Interviewer: The target is a sulfurtransferase, possibly just one domain of it, from Deltaproteobacteria bacterium RIFOXYD12_FULL_57_12. The binder is a nanobody, and both chains are numbered sequentially, without antibody conventions.

The target reads: MNEWLELAGKRYELNCKGYLIDMSLWDEPLLSWFATQEQIQITSDHRQVIDFLRNYFSEKKGHPVVRMISTAMHEILGPDKGSVKYFHILFPGGIHQAFKVAGLPMQHSCC

The starting nanobody reads: EVQLVESGGGLVQAGGSLRLSCVASGITFGDDYTAWYRQPPGNERDWVATIVDGETFYADSVKGRFTVSRDNAKNTLYLQMNSLEPEDTATYYCWDEEHEIWGQGTLVTVSS

Predicted structure:
Amino acid sequence: MNEWLELAGKRYELNCKGYLIDMSLWDEPLLSWFATQEQIQITSDHRQVIDFLRNYFSEKKGHPVVRMISTAMHEILGPDKGSVKYFHILFPGGIHQAFKVAGLPMQHSCC
Amino acid sequence: EVQLVESGGGLVQAGGSLRLSCVASGITFGDDYTAWYRQPPGNERDWVATIVDGETFYADSVKGRFTVSRDNAKNTLYLQMNSLEPEDTATYYCWDEEHEIWGQGTLVTVSS
């Protein structure tokens, strides 16, 4: 069963696992709400990775693998931050946490 | 049929050790990004440890206590858990990124 979330007068439909149904509704209030639920503090590095994730999905209609993400981080954030290790520092819940926070559809939806 | 099957969970006293196994069938782990996650009761699934290309990575909460390894000849991913604490109580899941598949989980309960 999908759920509805209301933030600042705007409604967001989430699936049973808390993933955003309509990517086009993703915005700053929703990002802040996701960050609170996931107990992460969003930095500029997070935002750049999130932007990569959202752009990748919009173009490819699929989720990137971790090595694609770390390669992008290397180019965008620099060699010291372009690693699977730093990805897990940004997103302690792993790749699925990053997809949820970025407002991507759930992989293999099972709702 | 492709599946991952975890085993080795159970009830253990604090300070104890357990070794979890995840056997893959229908696929070969090879050099895939493979990981252990855990879901404590009433909480979201959290990353625990990863092995990829022979490198290992650990969540801060388990570093120094848990060791992830993979035996490709047996197509099995392992998690050695030492110095277990009650906070380690969770269902532990195996994940393979290339095939985008989860195991069904194995329950670990650590009693004080």

What is the site like?

Designer: It combines helical residues, including Val66, Arg67, Val84, Lys85, His88 and His96, with neighboring loops. All structures and outcomes here come from computation, and none is measured experimentally.

At the start, the binder's Tyr33 in CDR1 rests on target Val66 and hydrogen-bonds to His88. In CDR2, Asp53 forms a salt bridge with target Arg67, and Phe57 lies against Val84 and Lys85. In CDR3, Trp95 meets target His96, while Glu97 contacts Val65 and Val66 and hydrogen-bonds to the Val66 backbone. This design is our initial reference, the best so far, on which candidates are built and against which they are judged.

Interviewer: What happens with Y33E, E97D and E100Q together?

Designer: The calculation disfavors them. The binder loses the Tyr33 ring, shortens the acid that reaches the target's Val66 backbone, and neutralizes CDR3's Glu100, which only grazes target Gln107. The candidate cannot be placed reliably, so its new contacts are unknown.

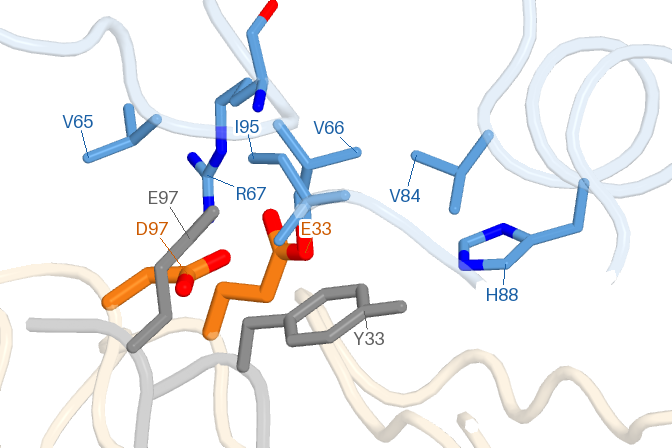
E97D and Y33E are shown near target Val65, Val66 and His88, with old side chains gray, new ones orange and target residues blue. In every panel, a dashed line is a polar contact in that particular model; only those that persist from model to model count as bonds in the text.

Interviewer: And Y33I alone?

Designer: It is strongly disfavored, and the binding mode becomes uncertain. Isoleucine is hydrophobic but cannot hydrogen-bond to target His88. I infer that, in this starting arrangement, a greasy side chain alone cannot stand in for tyrosine.

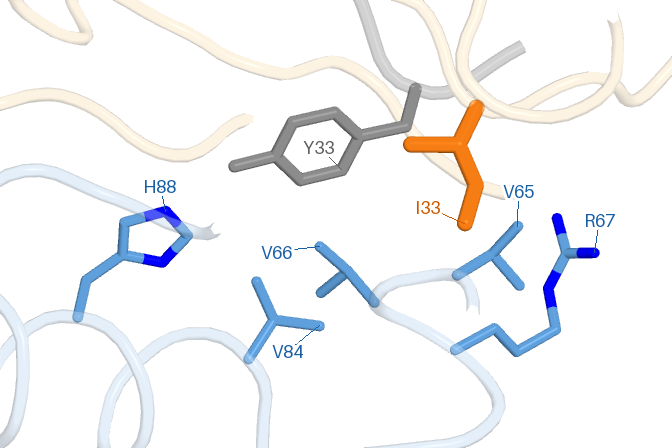
Y33I is shown near target Val66, Arg67 and His88.

Interviewer: How about D31I, Y33H and D53L?

Designer: The calculation strongly disfavors that set. Asp31 in CDR1 only brushes target Arg67, but Asp53 pairs with its charge, which leucine cannot do. Histidine also offers less reach than Tyr33. With no dependable placement, I cannot divide the blame.

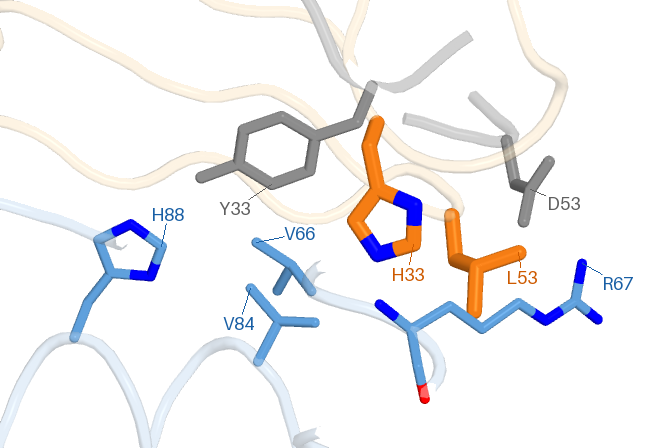
Y33H and D53L are shown beside target Val66, Arg67 and His88.

Interviewer: What about just Y33E and E97D?

Designer: They are disfavored, again without a trustworthy model of the complex. This candidate keeps the binder's Glu100, so the earlier loss does not require E100Q. Both substitutions alter side chains that touch target Val66, and either could be responsible.

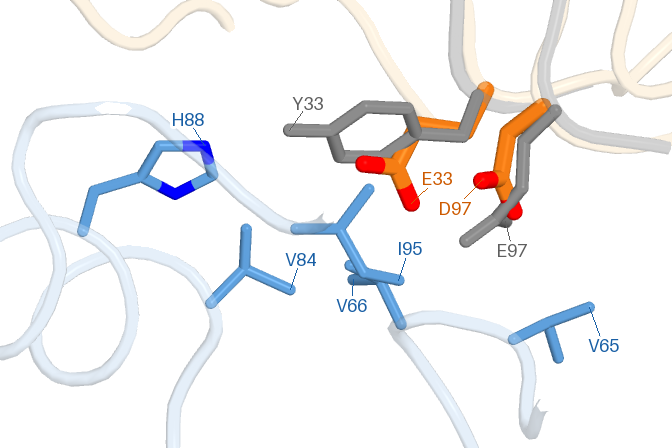
E97D and Y33E, laid onto the reference pose, appear near target Val65, Val66 and His88.

Interviewer: Suppose Y33E is paired with E100M.

Designer: That pair is heavily disfavored by the calculation. Methionine removes a charge at the edge, near target Gln107, while glutamate replaces the ring on Val66. Losing the ring is a plausible cause, but the placement is too uncertain to confirm it.

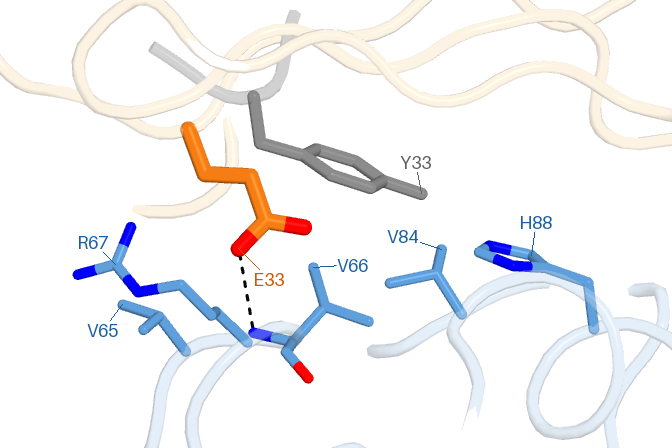
Y33E is shown with target Val66, Arg67 and His88.

Interviewer: How do Y33Q and F57L fare?

Designer: They too are strongly disfavored. Both remove aromatic surfaces, one from target Val66 and His88, the other from Val84 and Lys85. Glutamine can still hydrogen-bond and leucine is still hydrophobic, yet no convincing complex emerges.

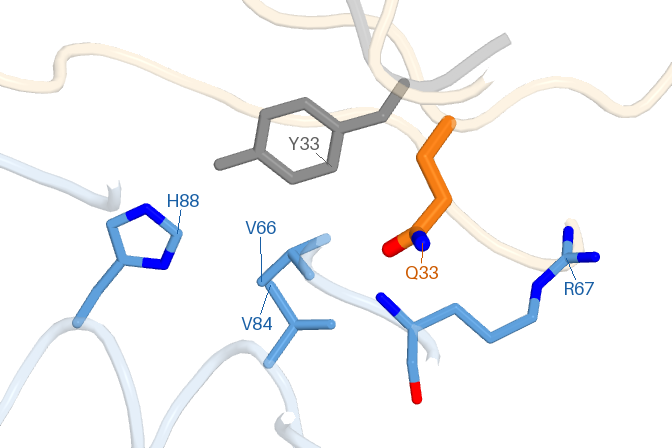
Y33Q is shown among target Val66, Val84 and His88.

Interviewer: What comes of D31N, Y33W and D53E?

Designer: The calculation disfavors the combination. These are fairly conservative: an amide for an acid, a larger ring over target Val66, and a longer acid facing Arg67. Shape may matter as well as chemical class, though the new contacts are unresolved.

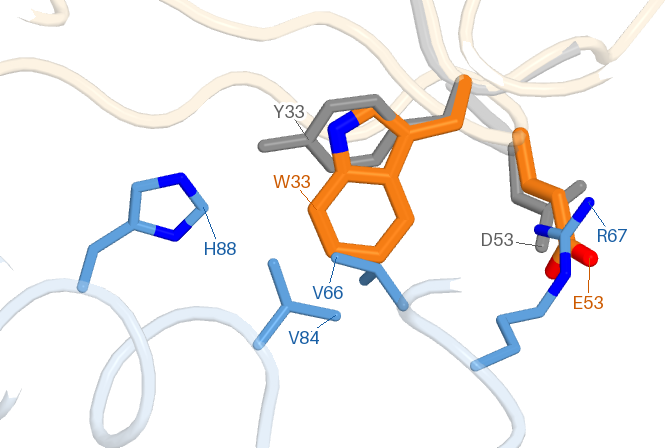
Y33W and D53E, laid onto the reference pose, appear near target Val66, Arg67 and His88.

Interviewer: And F57H by itself?

Designer: It is disfavored, and the nanobody's position is left in doubt. Phe57 lies against target Val84 and Lys85, whose long side chain is mostly hydrocarbon. That patch probably suits a nonpolar partner better than a polar histidine ring.

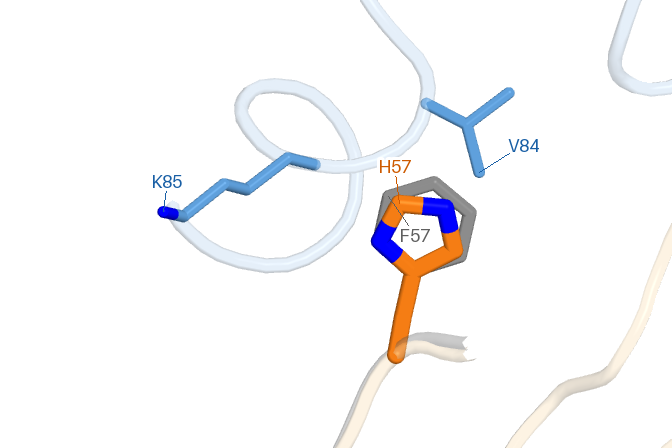
F57H, laid onto the reference pose, appears beside target Val84 and Lys85.

Interviewer: What about D53W with E97M?

Designer: The calculation disfavors them by a wide margin. Tryptophan cannot form a salt bridge with target Arg67, and methionine is a poor acceptor for the Val66 backbone. Losing those polar links could explain it, but there is no reliable structure to check.

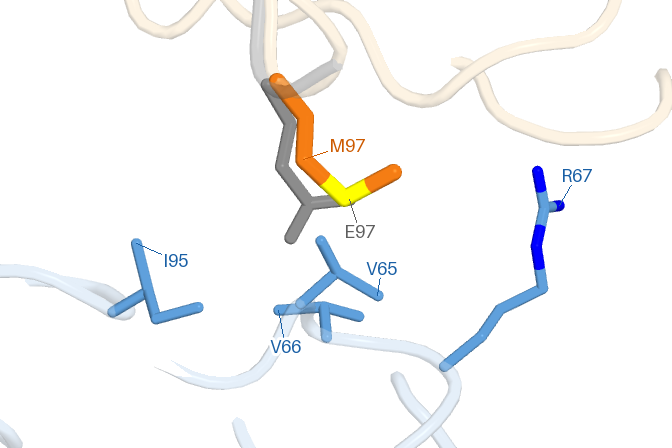
E97M, laid onto the reference pose, appears near target Val65, Val66 and Arg67.

Interviewer: And F57W with E97V?

Designer: That candidate is strongly disfavored and has no settled placement. Tryptophan adds bulk where the binder meets target Val84 and Lys85, while valine gives up the side-chain hydrogen bond to Val66. The reference is still the starting design.

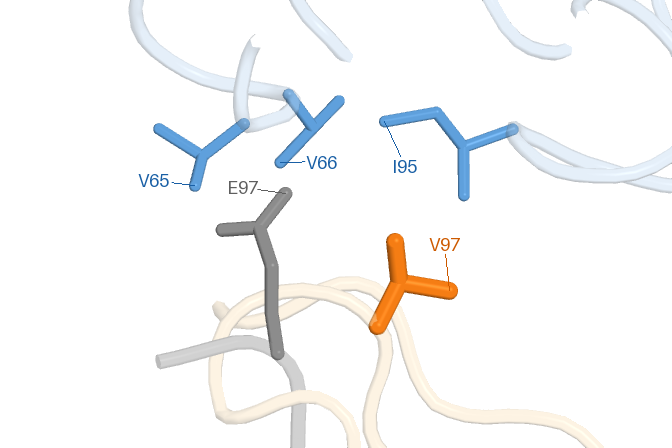
E97V is shown with target Val65, Val66 and Ile95.

Interviewer: What do W95N, E97D and E98D do?

Designer: They are strongly favored by the calculation, and this candidate becomes the reference. In CDR3, Asn95 hydrogen-bonds to target His96, where tryptophan simply leaned on it. Asp97 keeps contact with Val65 and trades Val66 for Ile95. Glu98 has no lasting partner, whereas Asp98 hydrogen-bonds to target Gln107 and, through its backbone, to His108.

The whole nanobody shifts. In its framework, Tyr37 gains target Gly93, Glu44 gains Gln39, and Trp47 leaves Gly93 and picks up Lys85, which Phe57 releases. Shorter polar side chains may let CDR3 settle closer, but no single substitution can claim the gain. E97D also appears in disfavored candidates, so its company matters.

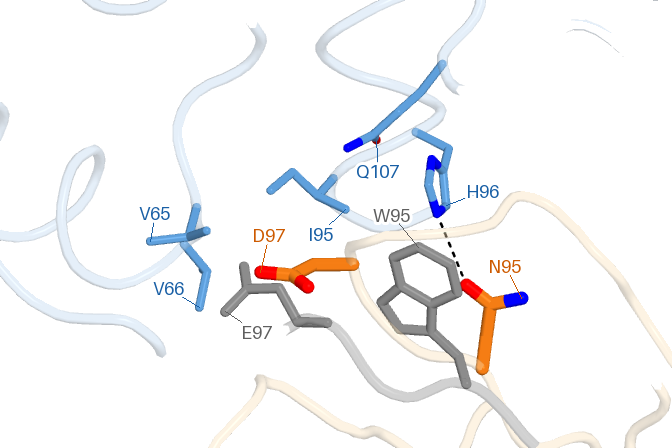
E97D and W95N are shown near target Val65, Ile95 and His96.

Interviewer: On that background, what does Y33D do?

Designer: The calculation favors it, so it is carried forward. Tyr33 touches target Val66 and hydrogen-bonds to His88, while Asp33 keeps only Val66. The binder's Trp47 and Thr50 also lose hydrogen bonds to His88, and its His99 loses a backbone bond to target His96. In exchange, binder Glu44 hydrogen-bonds to Gln39, Val52 reaches Arg67, and Asp60 meets Lys85.

A small acid may fit the shifted pose and suit the positive charge of nearby Arg67. What holds for position 33 in the starting arrangement evidently need not hold here.

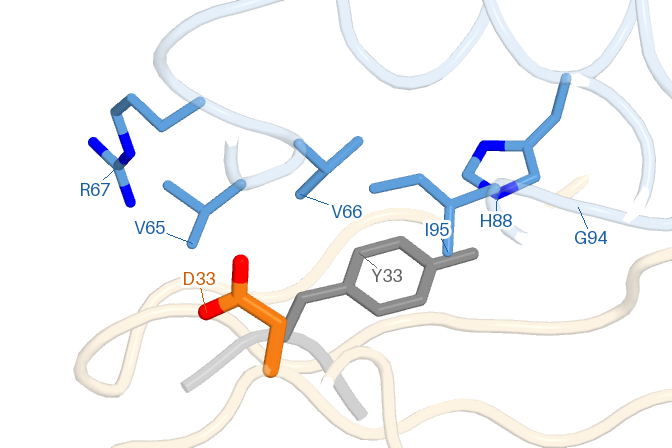
Y33D is shown near target Val66, Arg67 and His88.

Interviewer: How about D33V, D97S and E100S?

Designer: They are disfavored, and the nanobody docks differently. Val33 touches target Arg67 and Val84 instead of Val66. Ser97 hydrogen-bonds to the target backbone at Val66 and Arg67, abandoning Ile95 and His96. Glu100, which in the reference hydrogen-bonds to target Tyr19 and lies against His96, becomes a serine that just skims Val65. The new contacts apparently fail to repay the old.

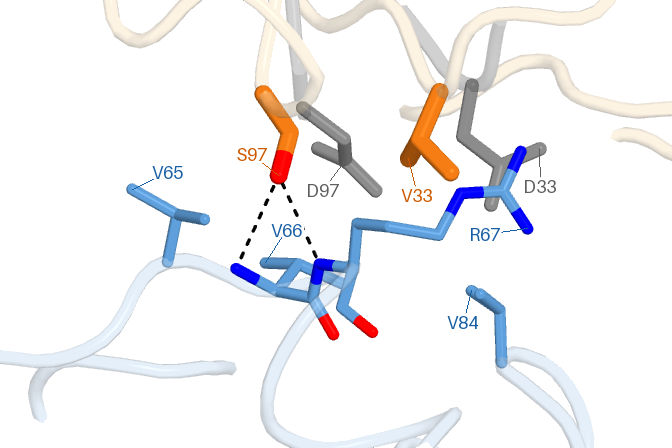
D97S and D33V are shown near target Val66, Arg67 and Val84, with the old binder laid onto the new pose.

Interviewer: And F57V with H99I?

Designer: This pair is favored by the calculation and joins the reference. Val57 touches target Val84 and Lys85, where phenylalanine in the shifted pose reaches only Val84. That fits a preference for nonpolar side chains there. In CDR3, Ile99 rests on target His108 just as histidine does, so the contacts reveal little about its share.

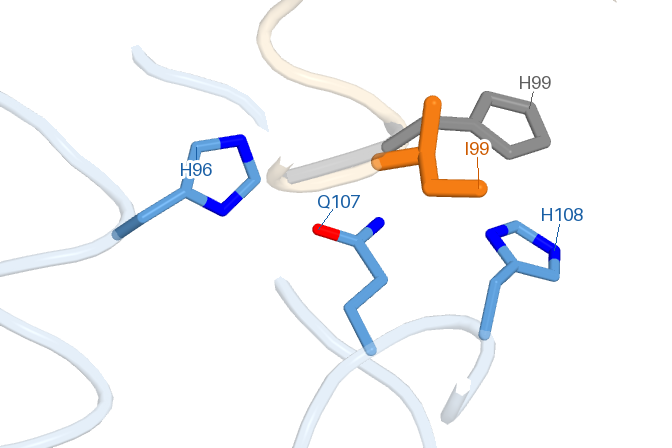
H99I is shown beside target His96, Gln107 and His108.

Interviewer: What about D33N and N95Y?

Designer: The calculation strongly disfavors them, and the complex becomes uncertain. Asparagine removes the charge beside target Val66, and tyrosine puts a bulky ring where Asn95 hydrogen-bonds to His96. Crowding is plausible, but the substitutions are not separated.

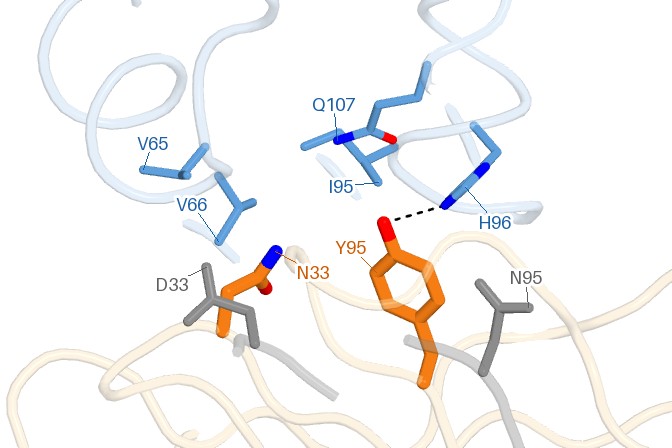
N95Y and D33N are shown near target Val66, Ile95 and His96.

Interviewer: And G54D, D98E and E100Q?

Designer: They are strongly disfavored. Position 54 in CDR2 has no persistent target contact before or after. Glu98 keeps the backbone bond to target His108 but loses the bond to Gln107. Gln100 gives up target Tyr19, stays on His96, reaches Met106, and hydrogen-bonds to the backbone of Gln107 and His108.

Elsewhere, binder Thr50 gains Val84, and Asp97 and Ile99 gain hydrogen bonds, but Val57 leaves Val84 and Ile99 slips off His108. With so many exchanges, the contacts do not clearly explain the size of the loss.

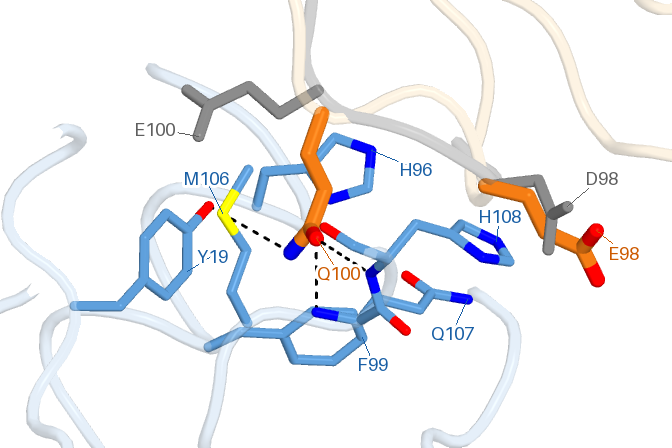
E100Q and D98E are shown near target Tyr19, His96, Gln107 and His108.

Interviewer: Which design comes out best overall?

Designer: The one carrying Y33D, F57V, W95N, E97D, E98D and H99I. The calculation strongly favors it over the start and predicts its interface with confidence.

Its sequence is: EVQLVESGGGLVQAGGSLRLSCVASGITFGDDDTAWYRQPPGNERDWVATIVDGETVYADSVKGRFTVSRDNAKNTLYLQMNSLEPEDTATYYCNDDDIEIWGQGTLVTVSS

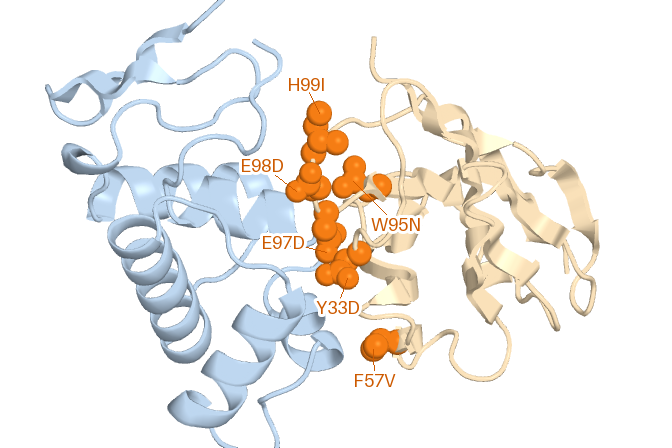
The whole final complex is shown with the target pale blue, the binder pale orange, and side chains that differ from the start as orange spheres.

Interviewer: So what does this target want from a binder?

Designer: The predictions favor a CDR3 with short polar side chains: Asn95 bonding to target His96, Asp97 against Ile95, and Asp98 bonding to Gln107. Backbone hydrogen bonds tie this loop to His96 and His108, while Ile99 rests on His108 and Glu100 reaches Tyr19.

They also favor acids facing the target's positive charges, with binder Asp53 and Glu55 at Arg67 and Asp60 at Lys85. Small side chains cover the nonpolar patches, Asp33 and Val52 at target Val66 and Val57 at Val84. The framework contributes too, with Tyr37 on target Gly93 and Gly94, Glu44 at Gln39, and Trp47 along Lys85, His88 and Pro92.

The predictions argue against histidine at 57, and against replacing Tyr33 while the binder holds its starting pose. With less certainty, because these come in groups, they discourage a bulky ring at 95, a longer acid at 98, and hydrophobic replacements for the acids at 33, 53 and 97.